The binder covers a patch of the target, an EthD domain-containing protein from Phreatobacter, where a β-strand runs between a helical stretch and a loop. The surface mixes hydrophobic side chains with charges of both signs.

Target sequence: MAEPLAEVPLLYVVEIDLPEGALATFCDWYANVHAPHLYEAGFSTCTSYRAVRGGLGIVDVYQAPGWSVFESASFARYRRVAAADPHLPAFMVGLPSIRTPYVGAPRAADEPLAADWLTVLRFDGAGGALQAVADWLADGGQPLLAEWGVGRARLLTRTRPAPTGSSDRPSAALVLESSRDPGAALPGDAPAALRHAPGPHFTGRRLYPWPDDPALLAGRNR

Starting design, an 84-residue minibinder: MSLAKKIVKEFSPYYVYEFRFNKDSNEVEMAIDLNNDIYIIITIKDGEIEVELKKKDDDDDDEEERRRLLKKVISEILEILSSS

Here is the predicted structure of the unmutated complex.
């Protein structure tokens, strides 16, 4: 086996196709059972978002200091515990999911996702597209800041498959945290790689940890 | 052209991986992956630039050569930025 590369922080994105009416049960299980298990497995943070546009309905993001989390004894123990979970809601069994590990945010282990809104834009990162998106963000992304209250943008690339499953998602993702719903349209000056990307894109409101906005908290189970 | 955009263009073909924006303090922060061993954090606030250098792996093999490389890279980056 080749010598290990320097460990880089991980954003592990899990998309779940949640059936109608299941949200309240999912949120209760996630907060009281699932997230504690993943913290014990070595993930730094657990966050969950309800889709308002795009995606499979739920996007969960787990942050870790590196890939070694998947190879740890703690993670192996988690997998055994999860397989025997008596509190797993019945609708979760066999539920379709897409599991995509991303890298490229050096501080992802120490700087958790914290905003009430998450937007994930998926695009092909080849052919100078990553640089074009970086250039655009460096101009301050002023329409995003003005409309969305964007506090952080992470420009990420897909890495090797998780041991839990594979992904056919595009090679790059732009992950945006905002204080409010950014709406459906990208600004007209956004790079062509983003404007014409097939996605799938996702915008969602935070379910876990509890959102800061009281209106979102009141609607969390709907 | 904002200073942040000049920095991104100067570090091509590197990728800028992470941006933070604080509009109350008019602060832009960028994390840039320079090579397999190091990344840097550049903070721009009120026209001032701060640079922090981070190691990706704290392996002590070849520390003297690694330190020498870090000093050379920092010097070149600062010279380029100051000349812009």
């Amino acid at each position: 086996m080749a010598e290990p590369l320097a460990e880089v922080p991980l954003l592990y994105v899990v998309e779940i196709d949640l059936p109608e009416g299941a949200l309240a049960t999912f949120c209760d299980w996630y907060a009281n059972v699932h997230a504690p298990h993943l913290y014990e497995a070595g993930f730094s943070t657990c966050t969950s978002y309800r889709a308002v546009r795009g995606g499979l309905g739920i996007v969960d993001v787990y942050q870790a200091p590196g890939w070694s989390v998947f190879e740890s004894a703690s993670f192996a123990r988690y997998r055994r515990v999860a397989a025997a979970d008596p509190h797993l809601p019945a609708f979760m069994v066999g539920l379709p999911s897409i599991r995509t590990p991303y890298v490229g945010a050096p501080r992802a282990a120490d700087e958790p996702l914290a905003a009430d809104w998450l937007t994930v834009l998926r695009f092909d990162g080849a052919g100078g597209a990553l640089q074009a998106v970086a250039d655009w963000l460096a101009d301050g992304g002023q329409p995003l800041l003005a409309e969305w209250g964007v506090g952080r943008a992470r420009l990420l690339t897909r890495t090797r498959p998780a041991p839990t499953g594979s992904s056919d998602r595009p090679s790059a993702a732009l992950v945006l945290e905002s204080s409010r719903d950014p709406g459906a349209a990208l600004p007209g000056d956004a790079p062509a790689a983003l404007r014409h990307a097939p996605g799938p894109h996702f915008t969602g409101r935070r379910l876990y940890p509890w959102p800061d906005d009281p209106a979102l908290l009141a609607g969390r189970n709907r | 052209m904002s200073l942040a955009k000049k920095i991104v263009k100067e570090f091509s073909p590197y990728y800028v991986y992470e941006f933070r924006f604080n509009k109350d303090s008019n602060e832009v922060e960028m994390a840039i992956d320079l090579n397999n061993d190091i990344y840097i954090i550049i903070t721009i606030k009120d026209g001032e630039i701060e640079v922090e250098l981070k190691k990706k792996d704290d392996d002590d093999d070849d520390e003297e050569e690694r330190r020498r490389l870090l000093k050379k890279v920092i010097s070149e980056i600062l010279e380029i930025l100051s000349s812009s």

All structures here, and all verdicts on whether a change strengthens, weakens or preserves binding, come from computation rather than measurement.

## Mutant 1

Ala4Pro/Glu18Leu, in the binder's first helix and first strand, gives a poorer predicted binder than the starting design. Neither has a reliable placement on the target, so contacts cannot explain the difference, although proline may disturb the helix.

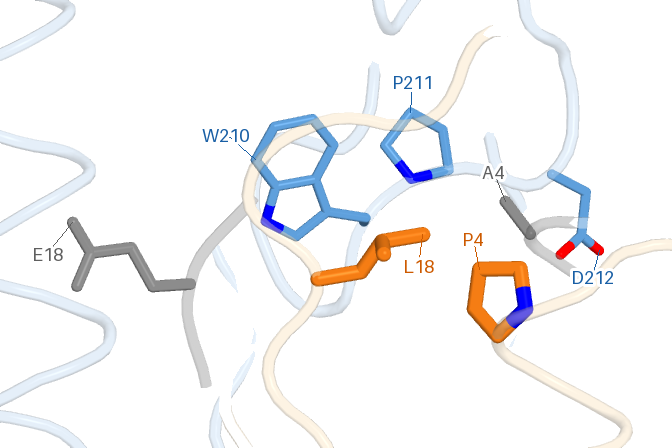
Ala4Pro/Glu18Leu near target Trp210, Pro211 and Asp212, with the old binder laid onto the new pose, old side chains gray, new ones orange and target residues blue. Throughout, dashed lines are the polar contacts of just the one model drawn; some don't hold up in repeat predictions, and the text doesn't count them.

## Mutant 2

With Phe19Met/Arg20His in the first strand, the design is a poorer predicted binder. It gives up an aromatic ring at one position and a dependable positive charge at the next, but its placement is too uncertain to say whether either matters.

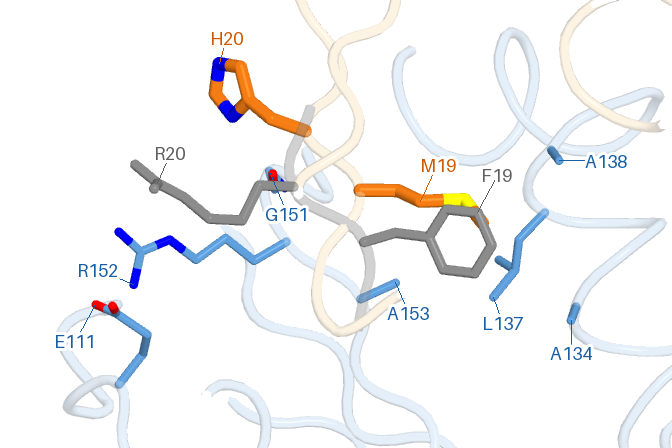
Phe19Met/Arg20His beside target Glu111, Leu137 and Arg152.

## Mutant 3

Glu18Gln makes a poorer predicted binder. The change removes a negative charge while keeping nearly the same shape, which hints that the charge is useful, though there are no trustworthy contacts to confirm it.

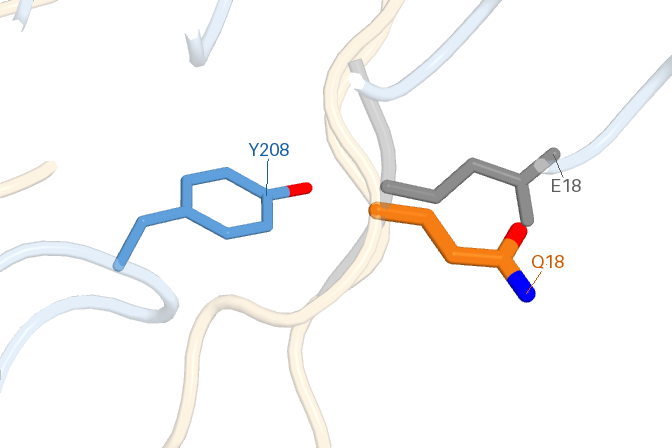
Glu18Gln near target Tyr208, with the old binder laid onto the new pose.

## Mutant 4

The Phe19Tyr/Phe21Met mutant is a poorer predicted binder than the start. Along one face of the first strand, one ring gains a hydroxyl and another gives way to a flexible chain. How either meets the target is unresolved.

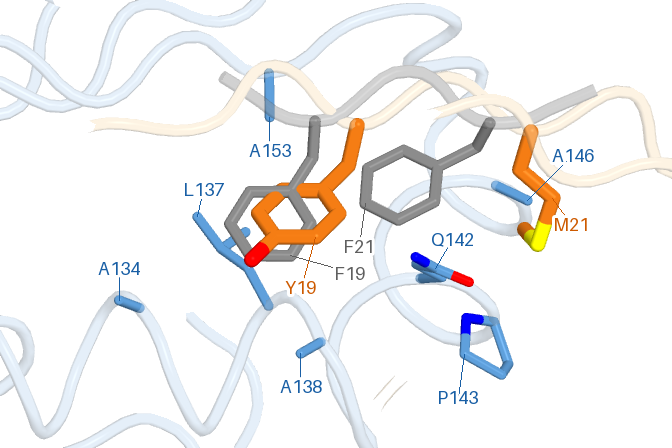
Phe19Tyr/Phe21Met beside target Ala134, Leu137 and Gln142.

## Mutant 5

Combining Lys5Val/Tyr17Trp/Phe19Val yields a poorer predicted binder. The first helix loses a charge, while the first strand gains bulk at one site and loses it at another. With no dependable model of the complex, the cause stays open.

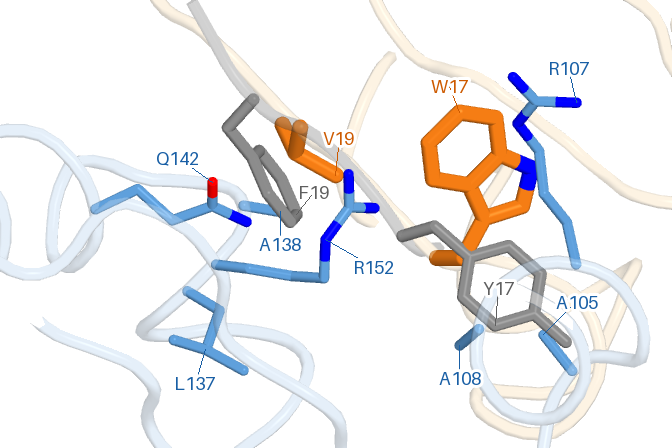
Tyr17Trp/Phe19Val near target Arg107, Leu137 and Arg152, with the old binder laid onto the new pose.

## Mutant 6

Phe21Thr is a poorer predicted binder. Threonine generally suits strands, so the lost hydrophobic bulk is a likelier cause than backbone preference, but the binding mode remains uncertain.

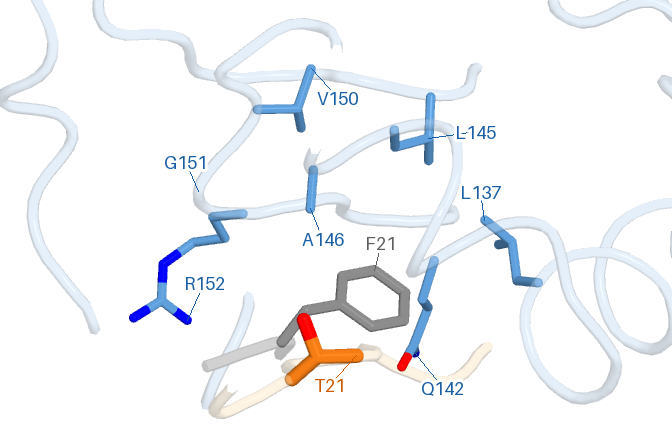
Phe21Thr beside target Gln142, Leu145 and Val150.

## Mutant 7

Phe19Leu leaves the design a poorer predicted binder. No contacts can be assigned with confidence, but since leucine is also nonpolar, the result suggests that size or shape matters here.

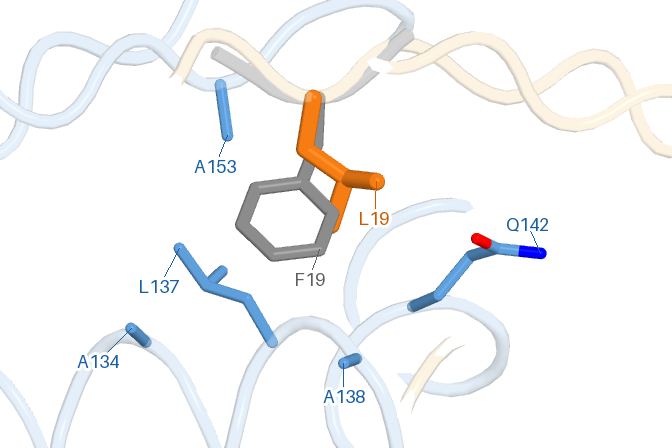
Phe19Leu beside target Ala134, Leu137 and Ala138.

## Mutant 8

Tyr17Arg, which swaps a ring for a long positive side chain in the first strand, produces a poorer predicted binder. Its uncertain placement offers no explanation, and the starting sequence remains the working design.

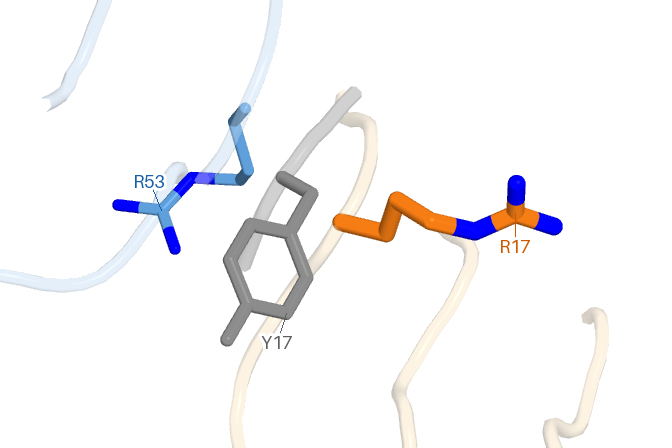
Tyr17Arg near target Arg53, with the old binder laid onto the new pose.

## Mutant 9

Tyr15Leu, in the loop before the first strand, makes a far better predicted binder. Where the tyrosine version has no reliable placement, binder Leu15 settles against target Leu130, Gln131 and Leu155. This largely hydrophobic spot between helix and strand probably accommodates a compact, nonpolar side chain more easily than a long ring with a hydroxyl. The mutant becomes the working design.

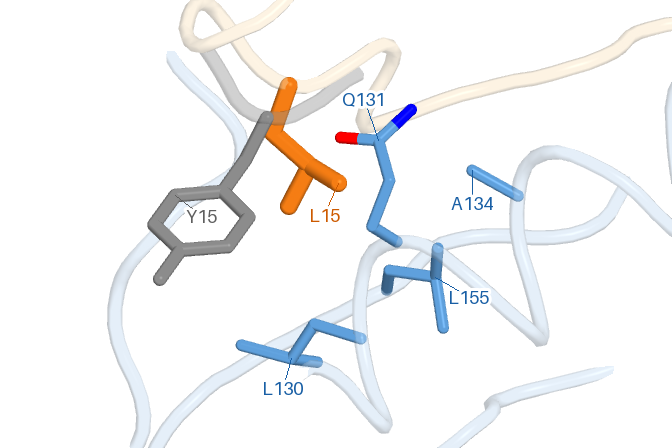
Tyr15Leu among target Leu130, Gln131, Ala134 and Leu155.

## Mutant 10

Adding Lys9Arg/Ala31Val/Asp33Pro gives a much better predicted binder. In the binder's first helix, Lys9 only grazes target Asp135, whereas Arg9 forms a salt bridge with it. In the second strand, Ala31 brushes target Arg107, while the larger Val31 rests on target Pro106. Binder residue 33 lies against Pro106 both before and after, but proline offers that nonpolar ring an uncharged partner.

Elsewhere, binder Val8 gains a backbone hydrogen bond to target Gln131 and loses its packing with Ala138, and binder Tyr17 no longer leans on target Ala105. The salt bridge and the nonpolar cover for Pro106 may both help, but their effects cannot be separated. All three changes are carried forward.

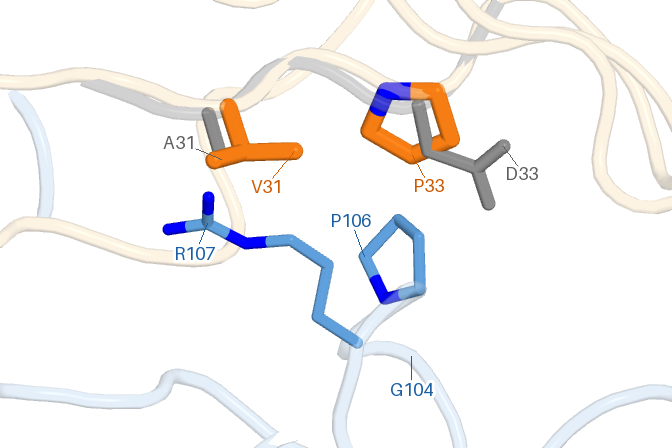
Ala31Val/Asp33Pro beside target Gly104, Pro106 and Arg107.

## Mutant 11

Tyr17Ala/Ile38Phe is a better predicted binder than the working design. Binder Tyr17 lies against target Gly104 and Leu155. Alanine gives up that packing but keeps the backbone hydrogen bond with Leu155. Binder residue 38, in the third strand, has no lasting target contact in either form.

Binder Lys5 gains a salt bridge with target Asp135, and target Gln131 now hydrogen-bonds to the backbone of binder Pro13 and Tyr14 instead of Val8. Removing the ring may let the binder settle differently, though Phe38 could act through the fold. Both changes join the working design.

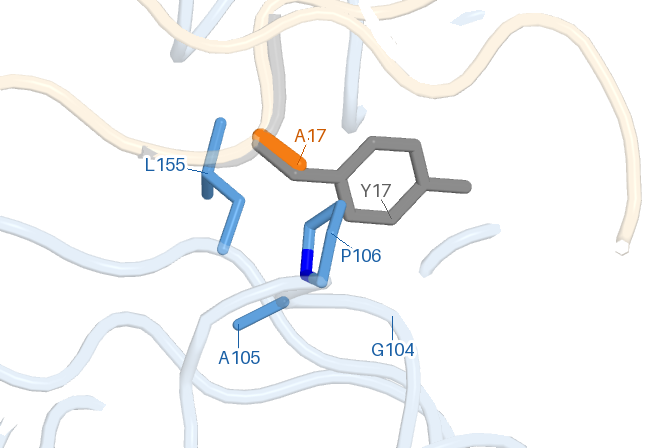
Tyr17Ala beside target Gly104, Ala105, Pro106 and Leu155.

## Mutant 12

Glu18Lys/Asp59Gly/Asp62Asn results in a far poorer predicted binder, which can no longer be placed reliably. In the working design, Glu18 lies along target Ala105, Pro106 and Arg107, forming a salt bridge with Arg107 and a hydrogen bond to its backbone. Lysine would relieve a like-charge approach to target Glu111, but probably repels Arg107.

This reading fits the earlier leucine and glutamine results. However, the two accompanying loop changes, at sites without stable target contacts, may contribute. None of the three is kept.

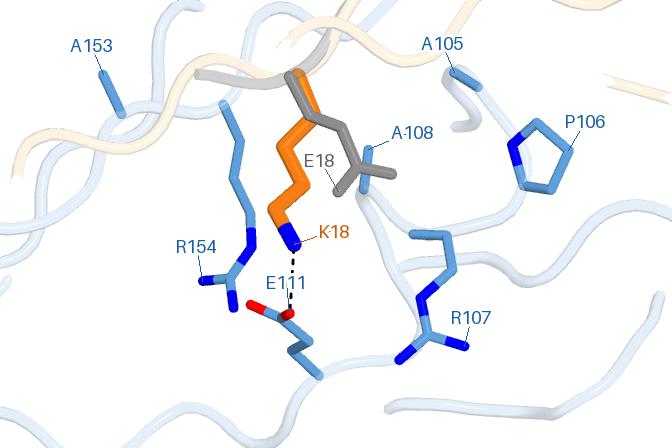
Glu18Lys beside target Pro106, Arg107 and Glu111.

## Mutant 13

With Glu29Lys/Ile41Leu/Asp61Pro, the design becomes a much poorer predicted binder and loses its defined placement. Beforehand, Glu29 in the binder's second strand forms a salt bridge with target Arg107. Binder Ile41, in the third strand, scarcely reaches that arginine, and binder Asp61, in a loop, makes no persistent contact. Charge reversal beside Arg107 is a plausible cause, though it is not tested alone. The working design stands.

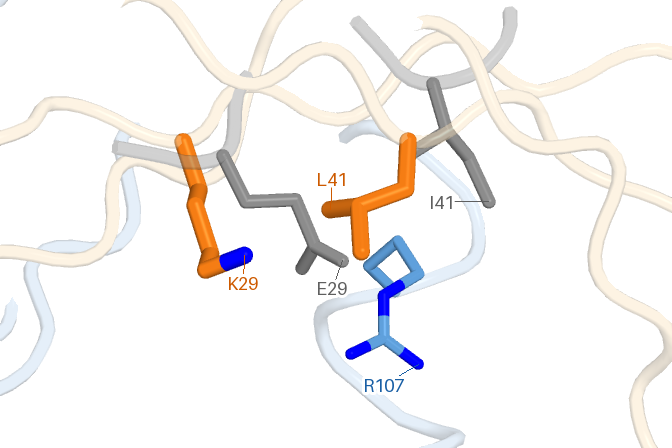
Glu29Lys/Ile41Leu beside target Arg107.

## Mutant 14

Arg9Gln is about as good a predicted binder as the working design. The salt bridge with target Asp135 becomes a hydrogen bond, suggesting that a neutral polar partner is enough here, perhaps because binder Lys5 also pairs with that aspartate. Arg9 is retained.

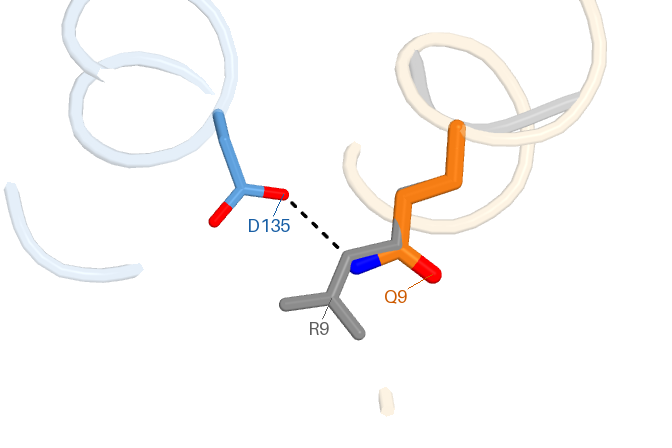
Arg9Gln beside target Asp135.

## Mutant 15

Phe19Leu, now made in the current working design, gives a far poorer predicted binder. Binder Phe19 spans Ala134, Leu137 and Ala138 on the target helix. Leucine reaches only Leu137, although the backbone hydrogen bond with target Ala153 survives.

Binder Lys5 also loses its packing and salt bridge with target Asp135, and target Ala134 exchanges binder Val8 for Leu15 as a partner. The broad ring appears both to cover the surface over the two alanines and to help seat the binder's helix. Phe19 stays.

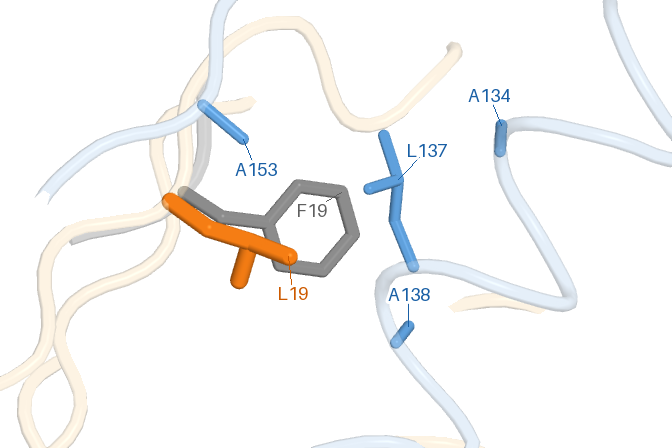
Phe19Leu beside target Ala134, Leu137, Ala138 and Ala153.

## Mutant 16

Phe21Leu makes a much poorer predicted binder, with no dependable placement. In the working design, Phe21 nestles against target Gln142, Leu145 and Val150, while its backbone pairs with Gly151. Leucine presumably fills this site less well, in keeping with the earlier threonine and methionine mutants. The change is dropped.

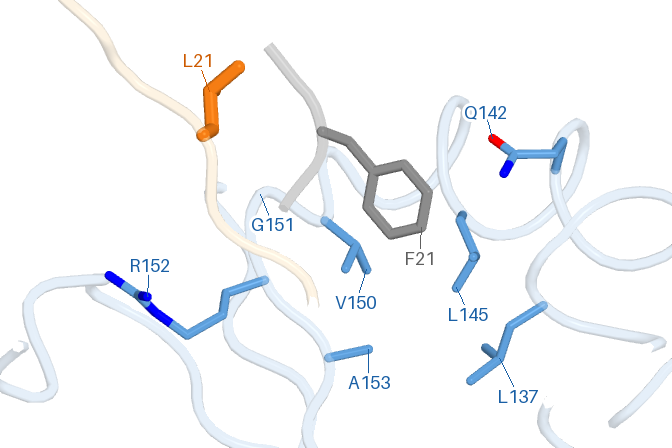
Phe21Leu near target Gln142, Leu145 and Val150, with the mutant laid onto the earlier design's pose.

## The resulting design

The best design overall is mutant 11, which carries Lys9Arg/Tyr15Leu/Tyr17Ala/Ala31Val/Asp33Pro/Ile38Phe. It is a far better predicted binder than the start, and its interface is modelled with confidence.

Final sequence: MSLAKKIVREFSPYLVAEFRFNKDSNEVEMVIPLNNDFYIIITIKDGEIEVELKKKDDDDDDEEERRRLLKKVISEILEILSSS

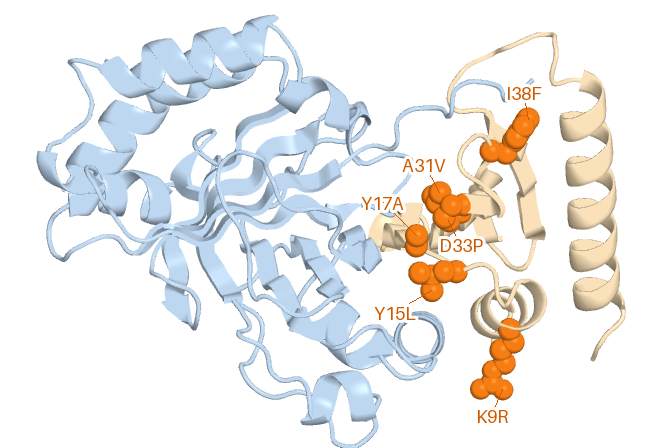
The whole final complex, with the target pale blue, the binder pale orange and side chains that differ from the start as orange spheres.

## What this target wants

The predictions favor a binder strand whose residues 17, 19 and 21 pair with the backbone of target Leu155, Ala153 and Gly151. Hydrophobic side chains of particular sizes anchor it: leucine at binder position 15, and phenylalanine at 19 and 21. Alanine suffices at 17.

On one flank, the models favor acidic residues at binder positions 18 and 29 for target Arg107, and nonpolar ones at 31 and 33 for target Pro106, though this evidence comes mostly from combined changes. On the other, target Asp135 pairs with binder Lys5 and a hydrogen-bond donor at position 9, either arginine or glutamine. The predictions argue against tyrosine at binder position 15, smaller side chains at 19 or 21, and positive charges at 18 or 29.